Substitutions in a nanobody designed against a DUF1877 family protein

The target was a DUF1877 family protein from Actinomycetes: MSINGNWLRVTPAELARAKDDLDWAEEFVQAAVAAEDERLCGTDKAWQAFEFLLERRGFDIEIAYGAESFVETPDLDPDDEEFVEPEVDWGYGPPRYLTPEQVATAATELAGLTEDDLIRGVDPAELTRAQIYPDVWDRPDELRWVTHHLPYVQDYFAAAAKDGDAIICWLD

The starting nanobody, numbered sequentially rather than by an antibody scheme, was: EVQLVESGGGLVQPGRSLTLSCAASGFLKSFKKVGWYRQAPGKQRELVAAIYDGRTSYADSVKGRFTISRDNAKNSIYLQMNSLRPEDTALYYCAASNFIYGETYWGQGTQVTVSS

This is the structural model for those sequences.
């Protein structure tokens, strides 16, 4: 099983259209992927570990998952013993997004971090106990594999913030 | 496997308040759906409150009295129960669903008894 974390920078107008028409949004994203669009970025399989390490540092915005949902939450049924799943699925769940304001805030907070900051005091066994995908944390240097993404993530968010972009987030 | 452990139940008088806690062993951020269910003696289990992707919902019987919240940093889900009534007496269960794997996890429950 391979689950990859993906981002696409979009203008506020493109975000508004995506919120209006999620079928258009899916086609838009797939076209960007096929074209290897410069607005794409990702953390490959490191998305959940990266989110975990950021949260340990007090980072509140869910940048890997996306903080906001496109899909309206269904009404709760008091007789339903299981949660209703949304029908929209871009691989491993529905798409989510970050607003331009969230992107700007995240860019500022990311800029203050170093790779060493992310792993200071972290025992890899913490990630195993938290069941962080992928299950590799018993191997040496896997935390460094995750933190090597940080400079690329910092550059991506800084560029997005400078242009006032939002970011569409999905797992596939 | 993710484990959910409820705490904070007990015997309380009507009109009083109680806070339930649910500790998750996994990374709580990956659970976009979290909620509290309850089962009174002789009744079916019912949804009390849920957070689904940042949006909260409540059963009509608890609206205005109960508040669900989550603290991802502490891997915890809470249910603040105010103005408790005898009909709130039940075994309360924490539940969480991981949209990545589509699995729902349940706690063992914590008893809340509201009686004079």

All structures and outcomes came from a prediction model's scoring of the interface, and none was confirmed by experiment.

Candidate 1 combined K29R in CDR1 with Y52I in CDR2 and was superior by the score to the starting design, which had no reliable placement on the target. Binder R29 formed salt bridges with target E51, E55 and E62 and a hydrogen bond to the backbone of F59, while binder I52 lay against target T73, L76 and F83. Arginine's broad charged group suits an acidic cluster, and isoleucine suits a nonpolar patch, so either could have helped. This became the current lead.

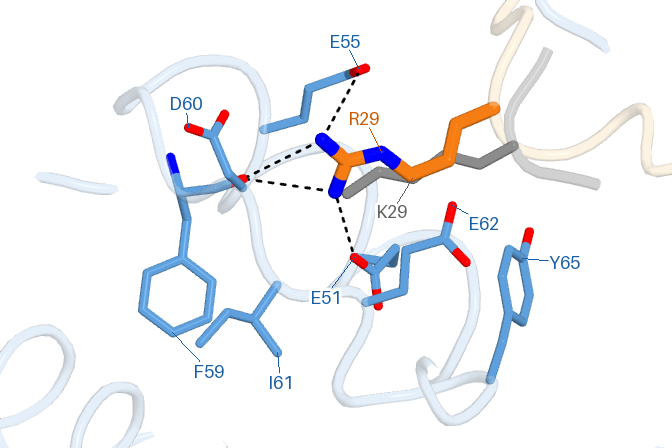
K29R beside target E51, E55, F59 and E62, with the old side chain gray, the new one orange and target residues blue. Only one of the repeated predictions is pictured each time, with dashes for its possible hydrogen bonds; the text counts only contacts that most of the models share.

Candidate 2, with K33L in CDR1 and I100T in CDR3, was inferior to the current lead and was discarded. Binder K33 had paired with target E85 and contacted F83 and V84, and binder I100 had rested on target I3 and W47. The variant could not be placed with confidence, perhaps because it lost a charge, nonpolar surface or both.

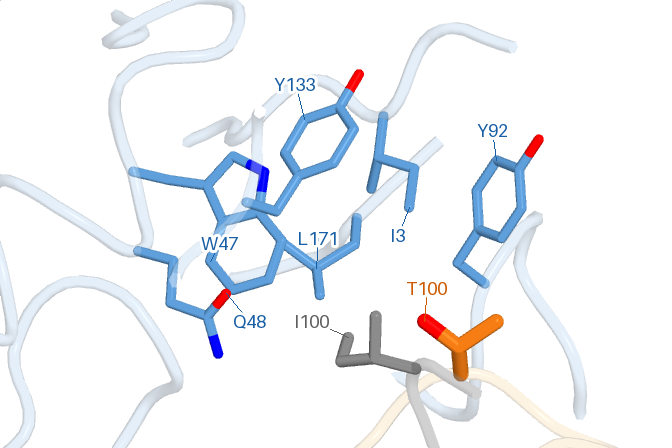
I100T with target I3, W47 and L171.

Candidate 3 introduced G35P in CDR1 and F99Q in CDR3 and scored about level with the current lead. Proline fitted against target F83, which glycine had only grazed, and glutamine exchanged packing on target L171 for a hydrogen bond to the backbone of Y92. Salt bridges were gained and lost elsewhere, so the changes may have cancelled out. Neither substitution was kept.

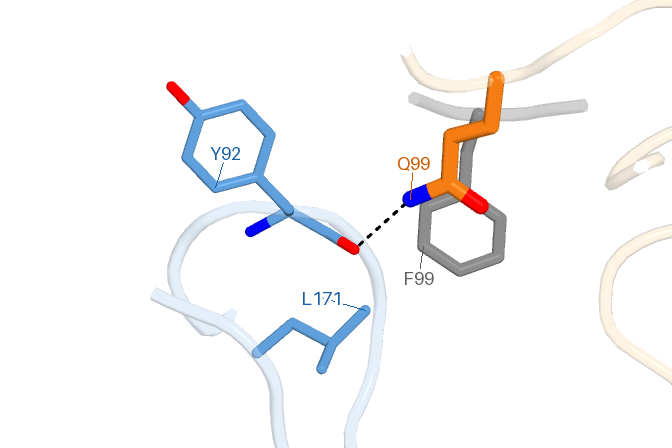
F99Q with target Y92 and L171.

Y101F in CDR3 made candidate 4 superior by the score, and it became the current lead. Without its hydroxyl, the ring moved from target M1 to I3, plausibly a good partner for a purely nonpolar side chain. Binder F27 also gained a backbone hydrogen bond with target A130, while binder K33 lost its salt bridge, so the benefit may have reflected a wider adjustment.

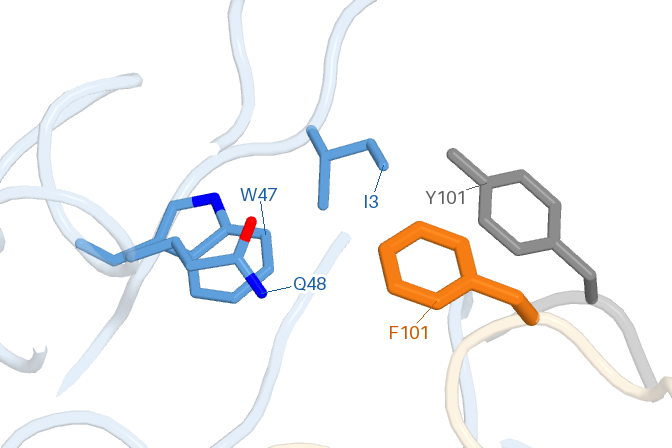
Y101F near target I3, W47 and Q48, with the old binder superimposed on the new pose.

Candidate 5, E103K in CDR3, left the score essentially unchanged and was not retained. The glutamate had only brushed target E85, and the lysine found no stable partner. Reversing a charge apparently achieved little at so peripheral a position, even near an acidic surface.

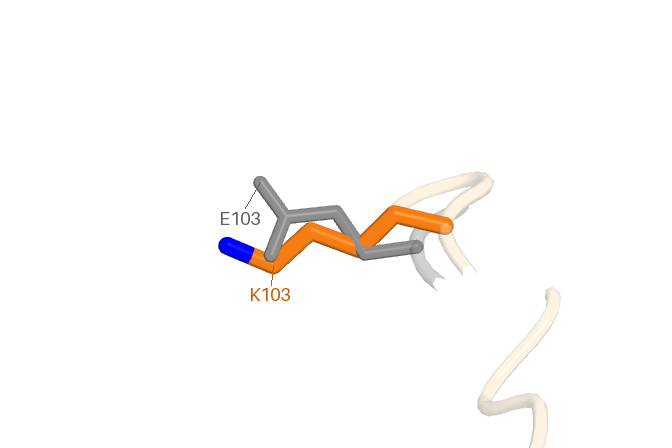
E103K, with no target residue close enough to be drawn.

Candidate 6 carried F27Y in CDR1 and was comparable to the current lead, which stayed in place. Both rings sat among target Q48, F52, E55 and I132. The new hydroxyl allowed a hydrogen bond to target E55, but binder R29 lost its salt bridge with target E51, possibly offsetting the gain.

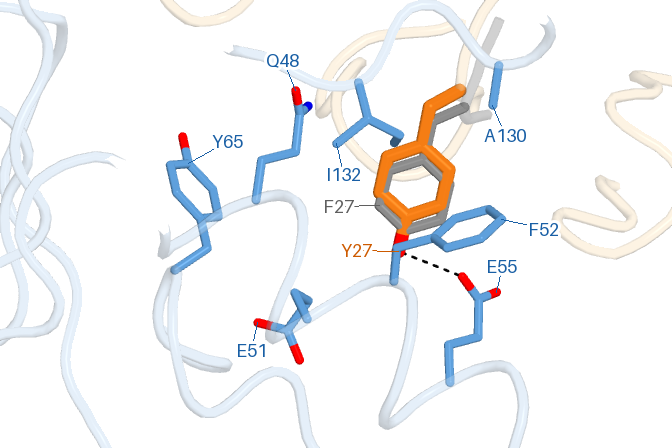
F27Y among target Q48, F52, E55 and I132.

R29H and G35M, both in CDR1, rendered candidate 7 far inferior by the score, and both were dropped. No dependable pose was predicted. Histidine, shorter than arginine and mostly neutral, would be unlikely to sustain the salt bridges to target E51, E55 and E62, while methionine added bulk near target F83. Their effects could not be separated.

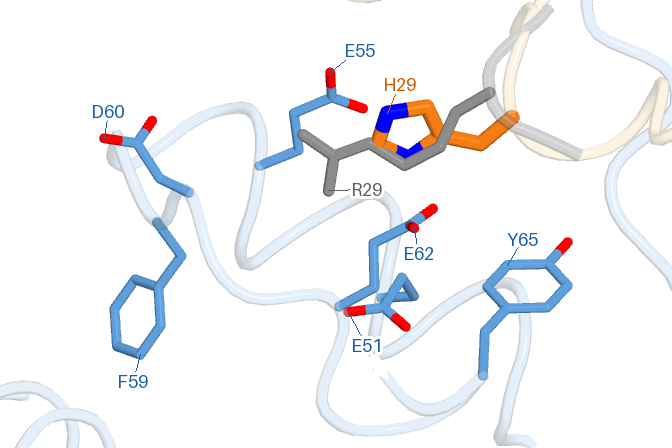
R29H with target E51, E55 and E62.

Candidate 8 paired G102K with T104Q in CDR3 and proved superior, becoming the current lead. Where glycine had scarcely reached target E85, binder K102 formed a salt bridge with it and lay along target F83. Binder Q104, like the threonine before it, made only glancing contact. The new charge pair seemed the likelier contributor, although neither substitution was tested alone.

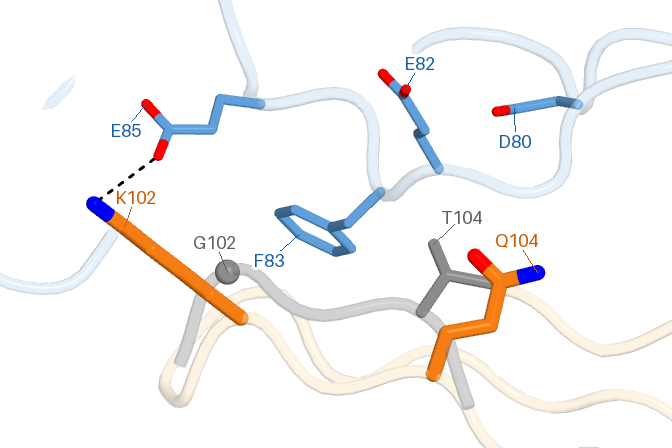
G102K and T104Q with target D80, E82, F83 and E85.

With G35P in CDR1 and R55Y in CDR2, candidate 9 was markedly inferior and was set aside. Binder R55 had formed salt bridges with target E72 and D75 and a hydrogen bond to the backbone of T73, and tyrosine preserved none of these. Proline again met target F83. Because G35P had been tolerated in candidate 3, albeit in a different background, losing the arginine was the more probable cause.

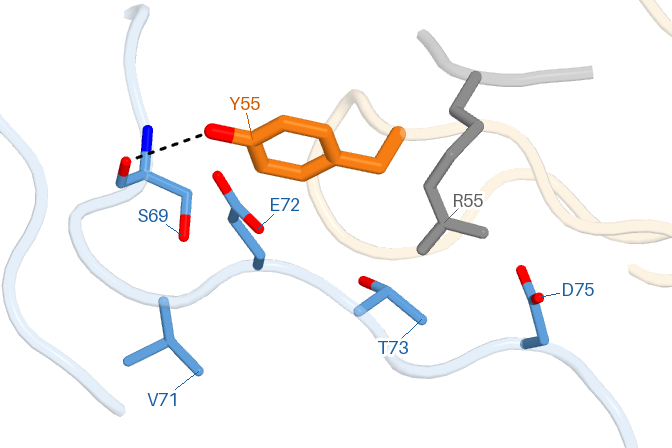
R55Y with target E72, T73 and D75.

Candidate 10 contained G26Y in CDR1 and E103V in CDR3 and was far inferior by the score, so neither was kept. It had no reliable pose. The original residues had only skimmed target A130 and F83, respectively, so lost contacts did not explain the result. The loop may have needed glycine's small size or flexibility.

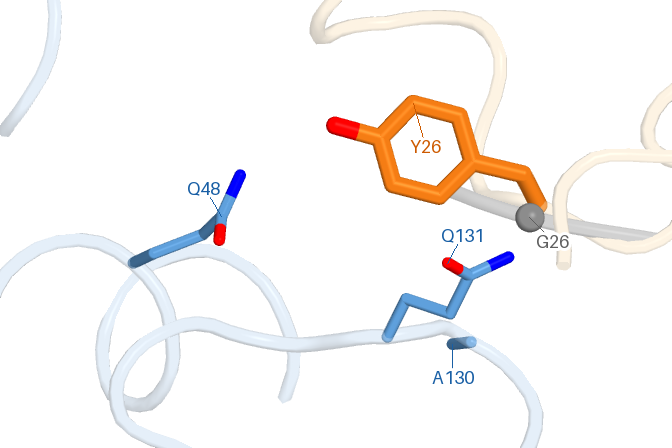
G26Y near target Q48, A130 and Q131, with the variant superimposed on the earlier design's pose.

S30I in CDR1 left candidate 11 on a par with the current lead and was not carried forward. Serine had lightly touched target Q48 and Y65, and isoleucine only grazed Q48, so the added nonpolar surface apparently went unused.

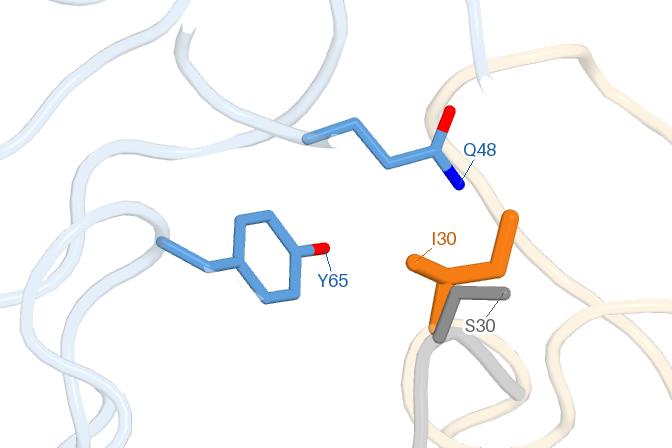
S30I with target Q48 and Y65.

Candidate 12, bearing V34L in CDR1 and F99L in CDR3, was neither superior nor inferior, and the current lead stood. Binder position 34 remained at the fringe of target L76. Leucine at binder position 99 kept contact with target F83 but gave up P86, G93 and P94. New contacts, including a salt bridge from binder K102 to target D89, may have compensated.

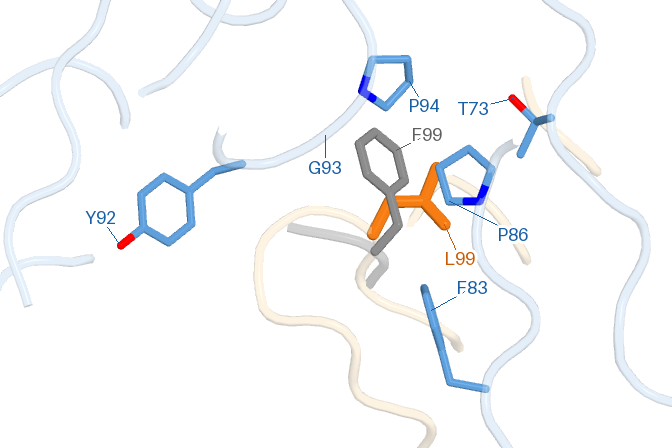
F99L with target F83, P86, G93 and P94.

Candidate 13 joined K33L in CDR1 to D53L in CDR2 and was greatly inferior by the score. Binder K33 had lain against target T73, P74 and L76 and hydrogen-bonded to the P74 backbone, whereas leucine met target F83 instead. Binder D53 had made a salt bridge with target R96 and a hydrogen bond to T73, which leucine could not reproduce. Losing polar contacts at either site could have accounted for the decline, and both substitutions were rejected.

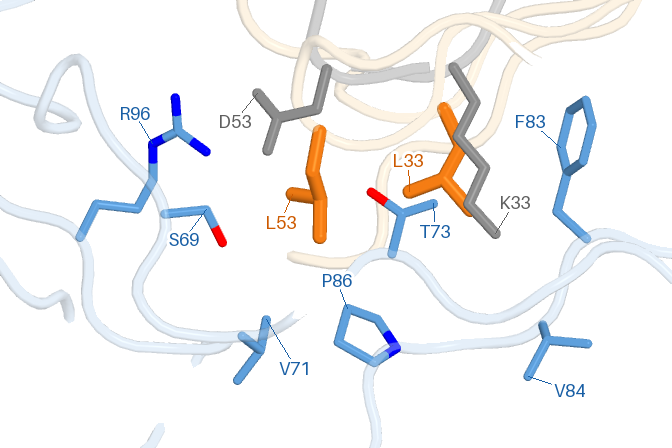
K33L and D53L with target T73, F83, P86 and R96.

Candidate 14, G54K in CDR2, was superior by the score and became the current lead. Glycine had made no persistent contact, whereas lysine reached target E68 to form a salt bridge, a plausible source of the gain. Contacts also shifted elsewhere: binder S30 gained hydrogen bonds to target Q48 and Y65, and binder K33 drew away from target T73 and L76.

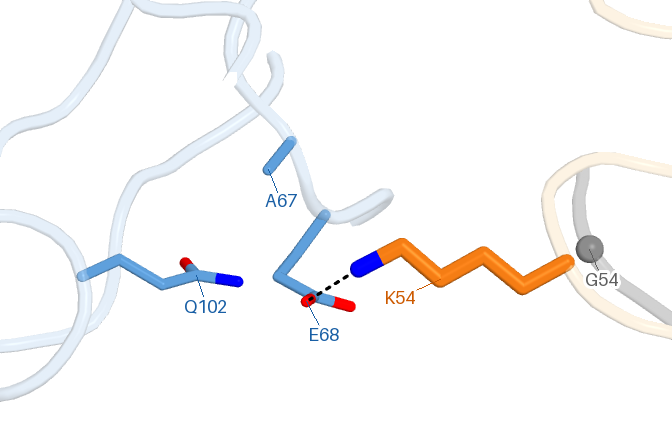
G54K with target A67, E68 and Q102.

S30G in CDR1 and S57E in CDR2 made candidate 15 inferior, and neither was adopted. Glycine removed the hydrogen bonds to target Q48 and Y65. Glutamate replaced a serine resting on target L76 and brought a negative charge close to target D75. The missing bonds, the repulsion or both may have been responsible.

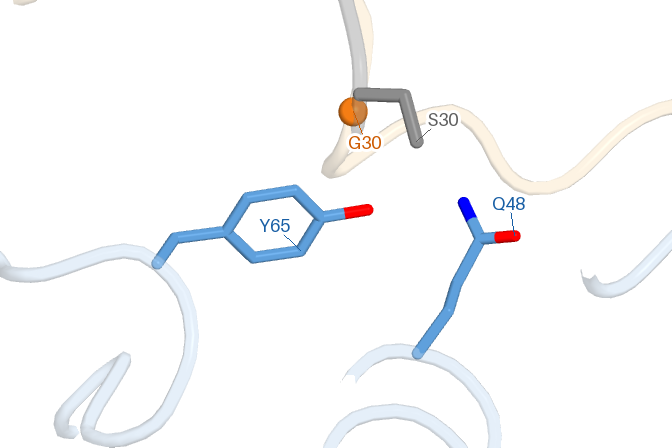
S30G with target Q48 and Y65.

Candidate 14 was the best design overall, far superior to the start by the score and with a confidently predicted interface. It carried K29R, Y52I, G54K, Y101F, G102K and T104Q: EVQLVESGGGLVQPGRSLTLSCAASGFLRSFKKVGWYRQAPGKQRELVAAIIDKRTSYADSVKGRFTISRDNAKNSIYLQMNSLRPEDTALYYCAASNFIFKEQYWGQGTQVTVSS

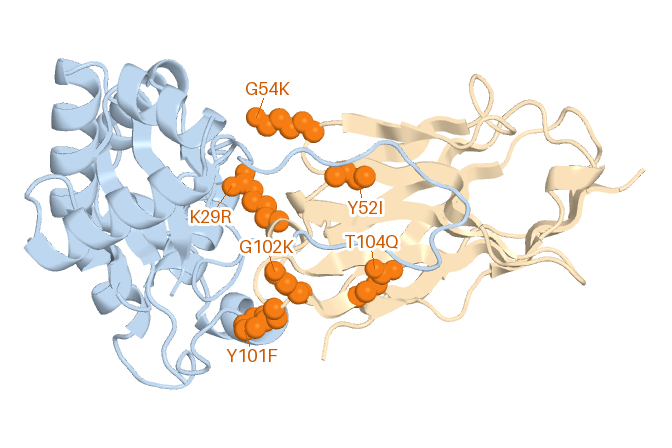
The final complex, with the target pale blue, the binder pale orange and side chains that differ from the start as orange spheres.

Taken together, the predictions favored positive side chains placed within reach of the target's acidic groups. In the final model, binder R29 engaged target E51, E55 and E62, and binder K33, K54, R55 and K102 paired with target E85, E68, D75 and D89, respectively. Binder D53 supplied the opposite charge for target R96. Nonpolar and aromatic side chains carried much of the remaining interface: binder F27 against target F52 and I132, binder I52 against target T73, binder F99, I100 and F101 across target I3, W47, Y65, Y92 and L171, and binder framework residues Y37 and L47 around target F83.

The predictions disfavored designs that removed the charges at binder positions 29, 33, 53 or 55, put a bulky residue at 26 or a small polar one at 100, or placed an acid beside target D75, although each of these observations came from paired substitutions. Adding charge or nonpolar bulk where it found no partner, as in E103K and S30I, brought no predicted benefit.